# Edits to a nanobody against a Trichonephila Pol polyprotein

The target was the retrovirus-related Pol polyprotein from transposon 412 of Trichonephila, possibly a single domain of it.

Target sequence: MLPIDISHIILREPKDKLENYQHIKQVLLQRFKLSAESFRMKFSTHQKQPDALWKDFAYELNNYLEGWLHSLKVKDFNSLKDLVLTDQLKKSFEGS

Starting nanobody, numbered sequentially along the chain: QVQLVESGGGSVQAGGSLRLSCAASGNAFRLVIMGWFRQGPGKEREGVASIITVSGRTYYTDSVKGRFTISQDNAKNTIYLQMNSLKPEDTAMYFCAGATDFTNELLEQEEYDYWGRGTQVTVSS

Modelled complex:
């Protein structure tokens, strides 16, 4: 799990009243969506530099993959299958 | 982009059944998750059931497990909610929703991008 410090995000938002929960929830969900897409792109497009060790490249790939899964709350085998299937289907929509 | 239209709502006595339909049109093929939400009188909107369109896997809130069944007909871009053993507390406006991005928070309304206008279900005792 990547450490995400969300306390500063909450503190930077305008002071809130009865709607604070809805606003905080919306901000957190938007942050996770941006993180998930960023990790997905890094995982799928990351390339090894010629002078990097293979073990370091693998470590970086694993971190991107775990960031992607964590951002989407994927914690079990069935959820992972659904993610992989939907990701592959969406690539086909865009590749058509 | 995507339009969702619910139908099948109505009034029924407790213990009865209703079947809701939600037809998706436009770029409906992009919907990776579809679901049903409801809002009862004076209550916040809550998730009822959802389905992963590619795999057919389903999710339900605890209060409807064993009584409600979500299903899909991908050839028609339509989902259904079969509601059996209805109770007065099931009285609500029922909304169809769809999402184009995958998430495992399948009953959280903030994860859904497209919404229908709703269909009323009233269960009398």
């Amino acid at each position: 799990m990547l450490p995400i410090d969300i306390s500063h995000i909450i503190l930077r938002e305008p002071k809130d009243k009865l709607e604070n929960y809805q606003h905080i929830k919306q901000v957190l969900l938007q942050r996770f969506k941006l993180s998930a897409e960023s990790f997905r792109m890094k995982f799928s497009t990351h390339q090894k530099q010629p002078d990097a060790l293979w073990k370091d490249f693998a470590y970086e790939l694993n971190n991107y993959l775990e960031g992607w899964l964590h951002s989407l709350k994927v914690k079990d085998f069935n959820s992972l299958k659904d993610l992989v299937l939907t990701d592959q289907l969406k690539k086909s929509f865009e590749g058509s | 982009q995507v339009q969702l239209v619910e139908s099948g709502g109505g009034s029924v006595q407790a213990g009865g059944s209703l079947r809701l339909s939600c037809a998706a049109s436009g770029n409906a093929f992009r919907l990776v998750i579809m679901g049903w939400f409801r809002q009862g009188p004076g209550k916040e909107r809550e998730g009822v059931a959802s389905i992963i369109t590619v795999s057919g896997r389903t999710y339900y809130t605890d209060s409807v497990k064993g009584r409600f069944t979500i299903s899909q007909d991908n050839a028609k871009n339509t989902i259904y909610l079969q509601m059996n053993s209805l109770k007065p507390e099931d009285t609500a406006m029922y909304f169809c929703a769809g999402a184009t991005d995958f998430t495992n928070e399948l009953l959280e309304q903030e994860e859904y991008d497209y919404w229908g206008r709703g269909t009323q279900v009233t269960v009398s005792s």

Nothing was measured at the bench; all structures and effects on binding are computed predictions.

1. The first variant combined I52V in the binder's CDR2 with T103I and E111Y in CDR3. I52 had packed against target D82, while T103 only grazed target L72, and E111 target L29 and K33. Predicted binding improved, and this became the incumbent. V52 stayed on target D82, I103 packed on target L72, Y111 settled on target L29, and binder N104 reached target S79. Covering the leucines with larger nonpolar surfaces probably helped, though no edit was tested alone.

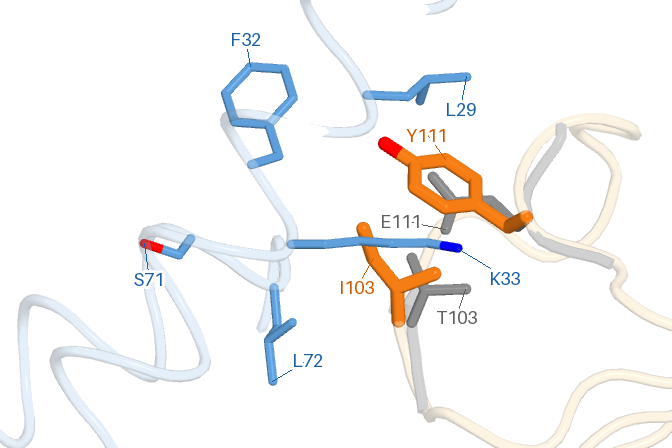
E111Y and T103I near target L29, F32, K33 and L72, with old side chains gray, new ones orange and target residues blue. Each close-up shows one of several predicted models, with close polar atoms joined by dashes; the discussion ignores those that don't recur across predictions.

2. F102W, N104S and Y111D all fell in CDR3. F102 had packed on target D82 and L83, and Y111 on target L29; N104 had touched target K73 and S79 and hydrogen-bonded to the backbones of L72 and K73. The variant ranked far lower. W102 added target L72, S104 lost the bond to target K73, and D111 traded target L29 for a salt bridge with K33. Binder I103 also left target L72, so the new charge pair may have been poor compensation for lost hydrophobic packing.

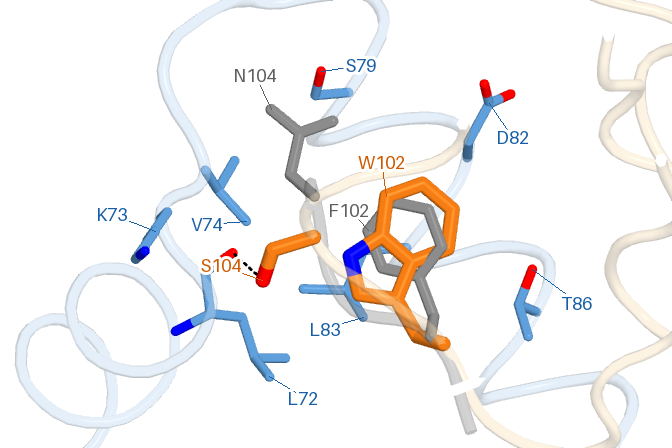
F102W and N104S among target L72, K73, S79, D82 and L83.

3. S55I and R57Y in CDR2 were joined by N104A. Target D82 had taken a hydrogen bond from S55 and a salt bridge from R57, which also lay against target N78 and S79; N104 had held the target backbone at L72 and K73. Predicted binding was sharply reduced, and no reliable pose emerged. Stripping the aspartate of its polar partners is a plausible cause, but there were no contacts to check this against.

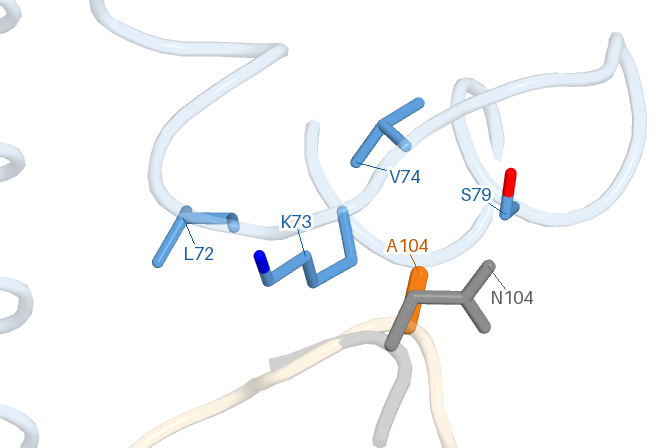
N104A beside target L72, K73, V74 and S79.

4. F29Y changed the CDR1 ring resting on target F93, while S55Q and R57E replaced the polar partners of target D82. This variant was predicted to bind far more weakly. Its placement on the target was uncertain. A glutamate at 57 would face another carboxylate, turning attraction into likely repulsion, although the three edits could not be separated.

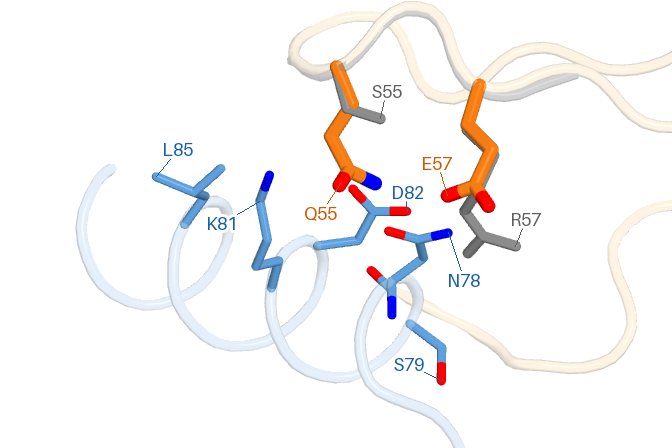
R57E and S55Q near target N78, K81 and D82, with the variant laid onto the incumbent's pose.

5. Next came F29L, N104Y and E110Y. F29 had packed on target F93, N104 had bonded to the target backbone at L72 and K73, and E110 had formed a salt bridge with target K25. The set was expected to reduce affinity. L29 of the binder still met target F93, and Y104 kept its backbone bond to target L72 but lost K73. Y110 spread over target Q22, K25, Q26 and L29, with a backbone bond to Q30. That broader footprint apparently did not repay the loss of the salt bridge and the other changes.

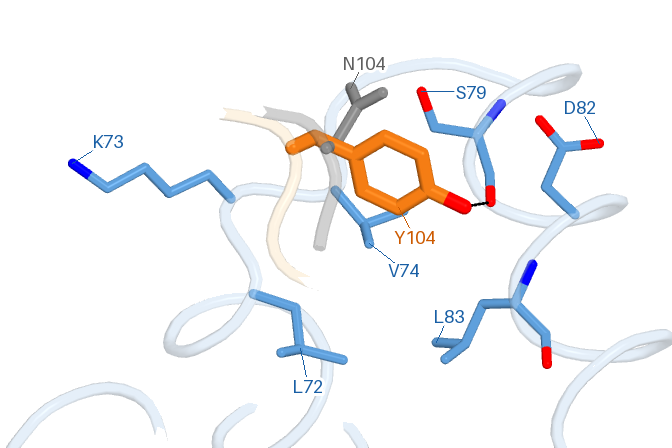
N104Y near target L72, K73, V74 and S79.

6. T100Y and E108S altered two CDR3 positions. T100 had made a backbone hydrogen bond to target K90, and E108 had only brushed target K25. Predicted binding was essentially unchanged, and the incumbent stayed. Y100 hardly reached target K90, S108 had no lasting contact, and binder E110 lost its salt bridge to target K25. These interactions may have been peripheral, though the contacts do not explain why losing them cost so little.

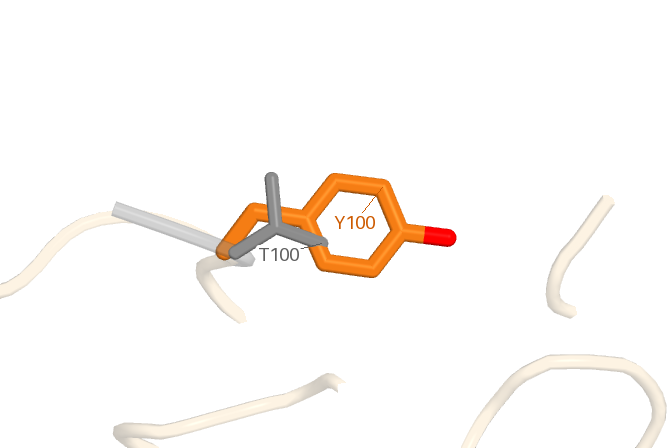
T100Y, with no target residue close enough to be drawn.

7. R30S, S55N and F102W touched all three CDRs. R30 had lain against target F93, S55 had hydrogen-bonded to target D82, and F102 had packed on target D82 and L83. The variant ranked far below the incumbent. It could not be placed with confidence. Both S55N and F102W put more bulk beside the target aspartate, so crowding there is one possible explanation.

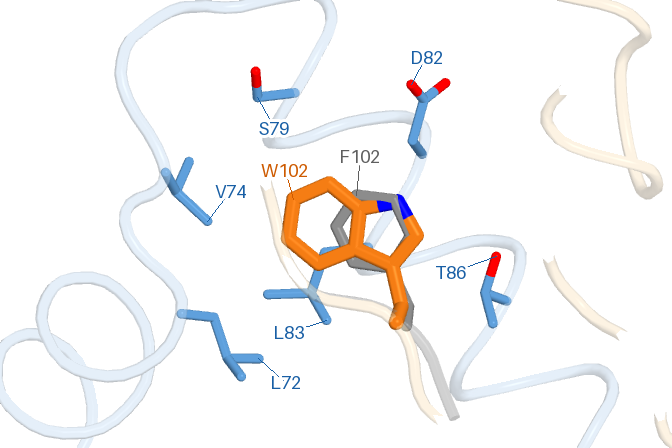
F102W near target L72, S79, D82, L83 and T86.

8. F29Y was paired with E110D. F29 had sat on target F93, and E110 had packed against target K25 and formed a salt bridge with it. The pair was expected to enhance affinity and was carried forward as the incumbent. Y29 and D110 preserved those contacts, while binder I103 extended onto target F32 and K73. A shorter acid may have let CDR3 seat more closely, but the tyrosine could equally have contributed. F29Y alone now seemed an unlikely cause of the drop in variant 4.

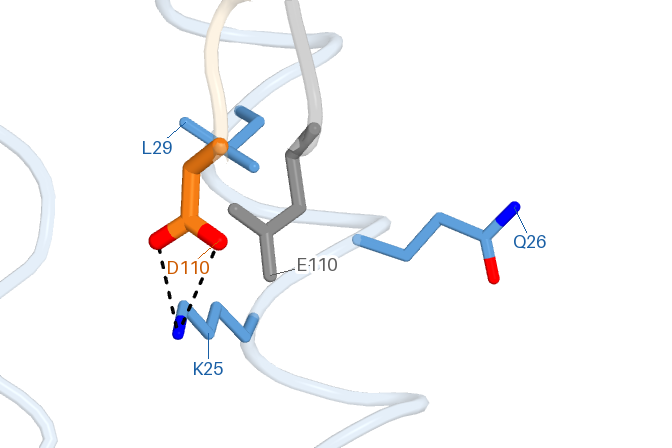
E110D beside target K25, Q26 and L29.

9. Y29L removed the ring on target F93, and S55D replaced the hydroxyl bonded to target D82. Predicted binding fell steeply. The model found no dependable arrangement for the complex. Leucine at 29 had still allowed a pose in variant 5, which casts more suspicion on S55D: it would put a negative charge where the target aspartate had been accepting a hydrogen bond.

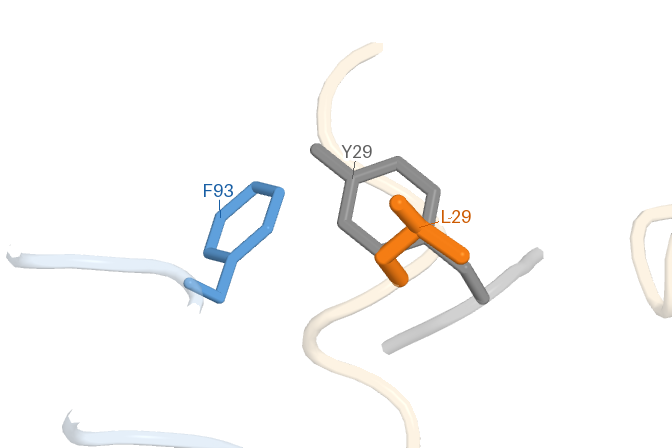
Y29L next to target F93.

10. This variant carried V52I, R57F and Y111W. V52 had packed on target D82, R57 had made its salt bridge there and touched target S79, and Y111 had covered target L29 and F32. It was predicted to bind much more weakly. I52 kept its contact, but F57 scarcely reached target D82. W111 lay on target L29 and K33, and binder I103 came away from target F32, L72 and K73. Both the missing charge pair and the disturbed CDR3 packing could have mattered.

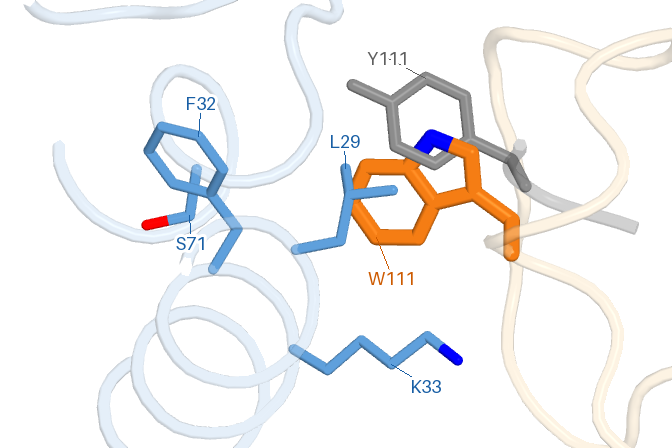
Y111W near target L29, F32, K33 and S71.

11. F102Y and I103L were conservative edits to CDR3 neighbours. F102 had packed on target D82 and L83, and I103 on target F32, L72 and K73. The variant ranked lower. Y102 kept the same partners, but L103 retained only target L72, and binder Y111 lost target F32. Isoleucine's branching may fit this patch better than leucine's, although a cost from the added hydroxyl at 102 could not be excluded.

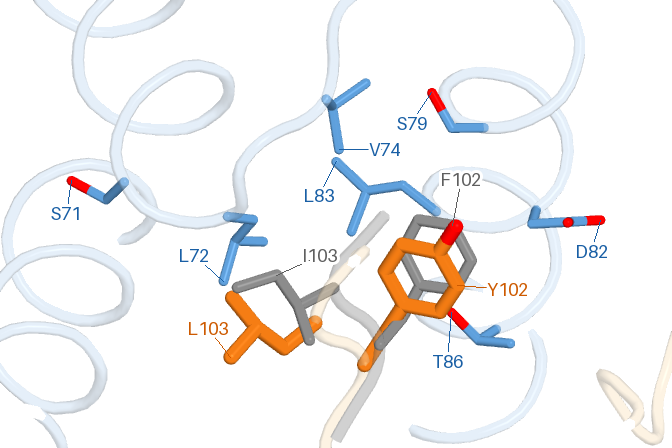
F102Y and I103L near target L72, V74, D82 and L83.

12. V52I and I103T restored starting residues, alongside D110N. V52 had touched target D82, I103 had spanned target F32, L72 and K73, and D110 had paired with target K25. Predicted binding was reduced. I52 still met target D82, T103 made only glancing contact with target L72, and N110 lay on target L29 without a salt bridge. Binder E108 took up target K25 instead, which apparently did not offset the thinner packing and the neutralized 110.

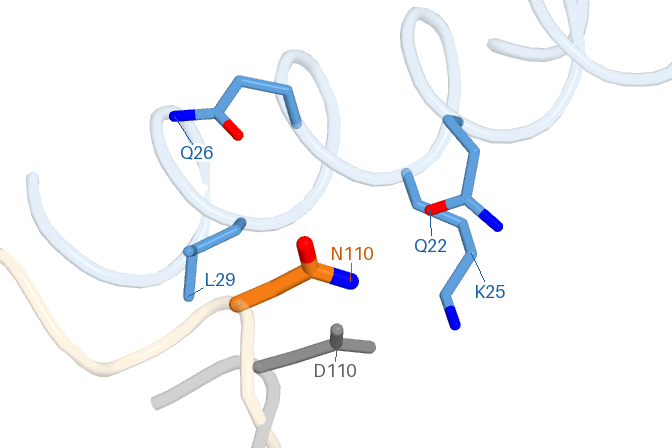
D110N near target Q22, K25, Q26 and L29.

13. D101V, N104A and L106F made CDR3 more hydrophobic. D101 had formed a salt bridge with target K90, N104 had bonded to the target backbone at L72 and K73, and L106 had no stable partner. The variant was predicted to bind more tightly and became the incumbent. V101 packed on target K33, and A104 kept the backbone bond to target L72 while packing on K73 and V74. F106 just skimmed target S79, which binder F102 now also contacted. Close nonpolar packing may have outweighed polar bonds that must compete with water. The result also pointed toward the CDR2 edits as the trouble in variant 3.

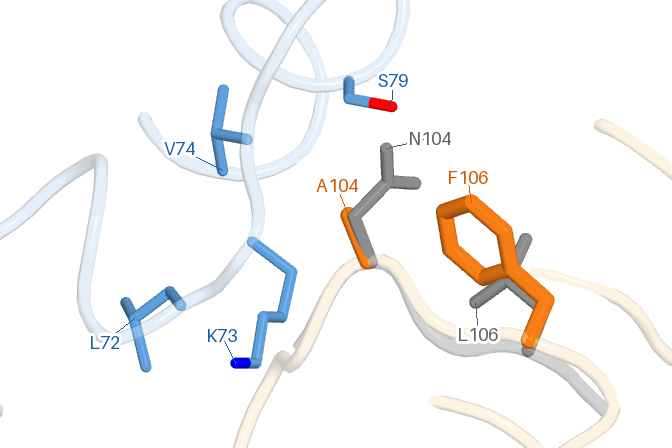
N104A and L106F beside target L72, K73, V74 and S79.

14. V52N and R57K both lay by target D82. V52 had packed against it; R57 had formed a salt bridge with it, touched target N78 and sat near the like charge of target K81. These edits were expected to reduce affinity. N52 hydrogen-bonded to target D82 and T86, but K57 merely packed on the aspartate, and binder Y29 left target F93. Keeping the positive charge did not keep the salt bridge, suggesting that arginine's reach and geometry mattered.

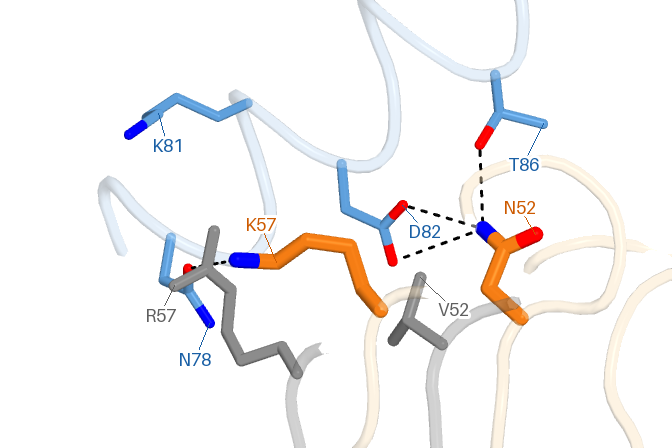
R57K and V52N among target N78, K81, D82 and T86.

15. Y29R, I103T and E105P were tried together. Y29 had rested on target F93, I103 on target L72 and K73, and E105 on target K73. The result ranked below the incumbent. R29 and P105 kept their partners, and T103 touched target F32 and L72. Binder V54 lost target L89, and binder Y111 moved from target L29 to F32. Poorer coverage of these leucines may have contributed, but the contacts did not single out an edit.

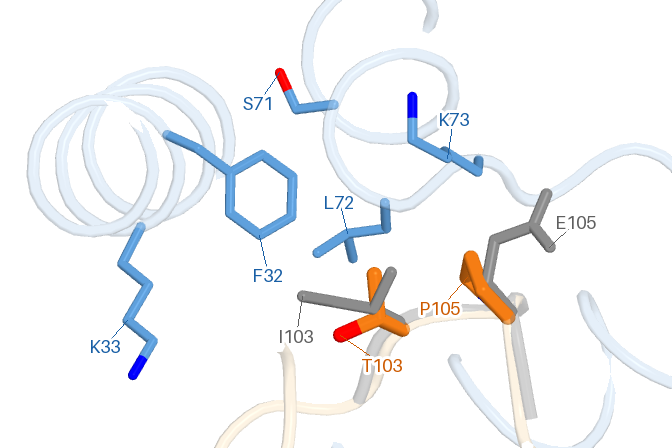
I103T and E105P near target F32, L72 and K73.

16. F102L, Y111F and D113H were all CDR3 edits. F102 had packed on target S79, D82 and L83, Y111 on target L29, and D113 had formed a salt bridge with target K33. A large reduction in affinity was predicted. L102 held only target D82, F111 remained on target L29, and H113 made no persistent contact. The smaller side chain at 102 probably left target L83 poorly covered, with the lost salt bridge a possible further cost.

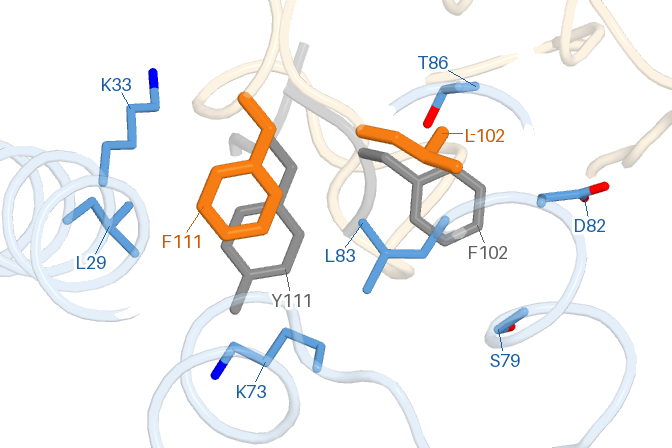
F102L and Y111F near target L29, K33, S79, D82 and L83.

17. I103S, A104G and F106G each shortened a side chain. I103 had packed on target L72 and K73, A104 on target K73 and V74, and F106 had lightly touched target S79. Predicted binding was greatly reduced. S103 barely met target L72, G104 kept only its backbone bond to that residue, and G106 lost contact. Binder D110 also lost its salt bridge to target K25. The edits removed nonpolar surface, and the glycines probably loosened the loop.

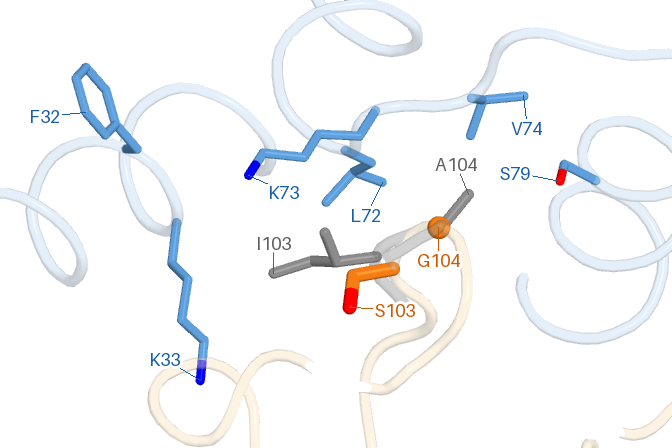
A104G and I103S near target F32, L72, K73 and V74.

18. Y59L in CDR2 accompanied F102Q and A104I. Y59 had grazed target S79 and D82, F102 had packed on those and L83, and A104 had nestled against target K73 and V74 with a backbone bond to L72. This variant ranked much lower. L59 lost contact, Q102 only brushed target L72 and L83, and I104 lost the backbone bond. Glutamine was likely a poor substitute for the ring, and isoleucine's branching close to the main chain may have held the backbones apart.

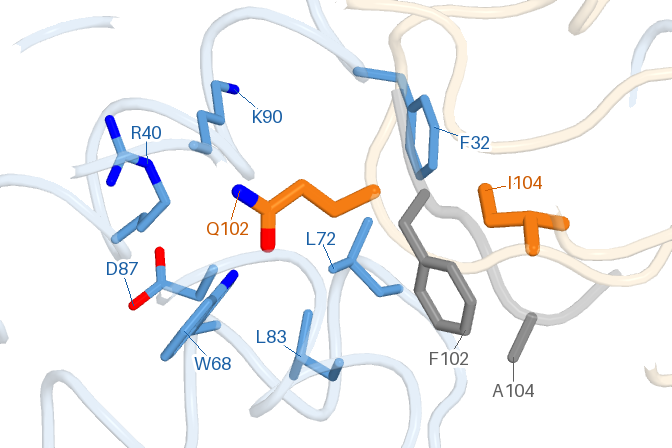
F102Q and A104I with target F32, W68, L72, L83 and K90.

19. Y59R was combined with V101T. Y59 had made slight contact with target S79 and D82, and V101 had packed on target K33. The variant was predicted to bind more weakly. R59 found no steady partner, and T101 only grazed target K33 and L72. Exchanging a methyl for a hydroxyl may have weakened packing against the lysine's aliphatic stem, though the lost tyrosine could also have counted.

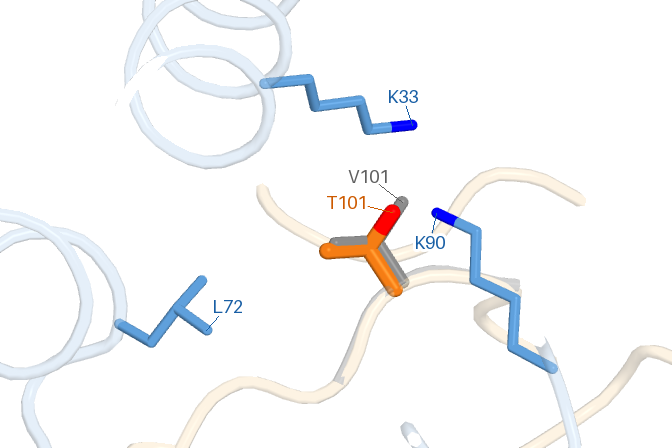
V101T near target K33, L72 and K90.

The best design overall was variant 13, carrying F29Y, I52V, D101V, T103I, N104A, L106F, E110D and E111Y. It ranked far higher than the start, with moderate confidence in its predicted interface.

Final sequence: QVQLVESGGGSVQAGGSLRLSCAASGNAYRLVIMGWFRQGPGKEREGVASIVTVSGRTYYTDSVKGRFTISQDNAKNTIYLQMNSLKPEDTAMYFCAGATVFIAEFLEQDYYDYWGRGTQVTVSS

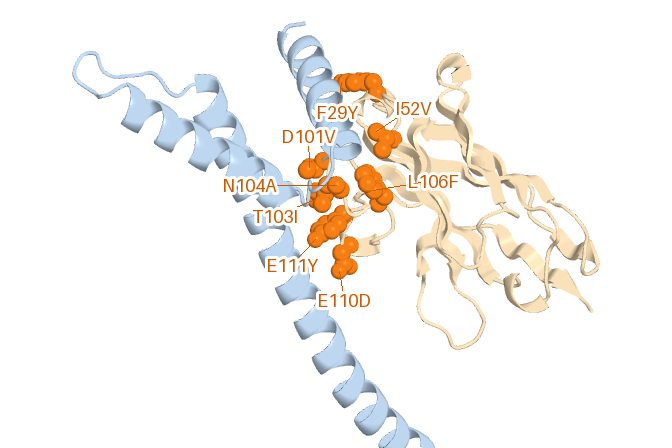
The whole final complex, with the target pale blue, the binder pale orange and side chains that differ from the start as orange spheres.

Since edits always came in groups, preferences at single positions remain inferences. On this largely helical surface, the predictions favored meeting target D82 with a small hydrogen-bond donor at binder position 55 and an arginine at 57, with valine at 52 and phenylalanine at 102 packed alongside. Every variant that replaced S55, R57 or F102 ranked lower.

They also favored well-fitted nonpolar side chains in CDR3: F102 over target L83, isoleucine at 103 on target L72, valine at 101 along target K33 and tyrosine at 111 on target L29. Alanine at 104 fitted against target K73 and V74 while preserving the backbone bond to L72. Acids at binder positions 110 and 113 paired with target K25 and K33. Elsewhere, an aromatic ring at 29 suited target F93, and the unedited binder V32 and V54 covered target T86, L85 and L89.

The predictions argued against acids or extra bulk at 55, replacing the arginine at 57, resizing the ring at 102, polar residues at 103, and glycine or large side chains at 104. New polar bonds were seldom favored when they came at the expense of existing packing.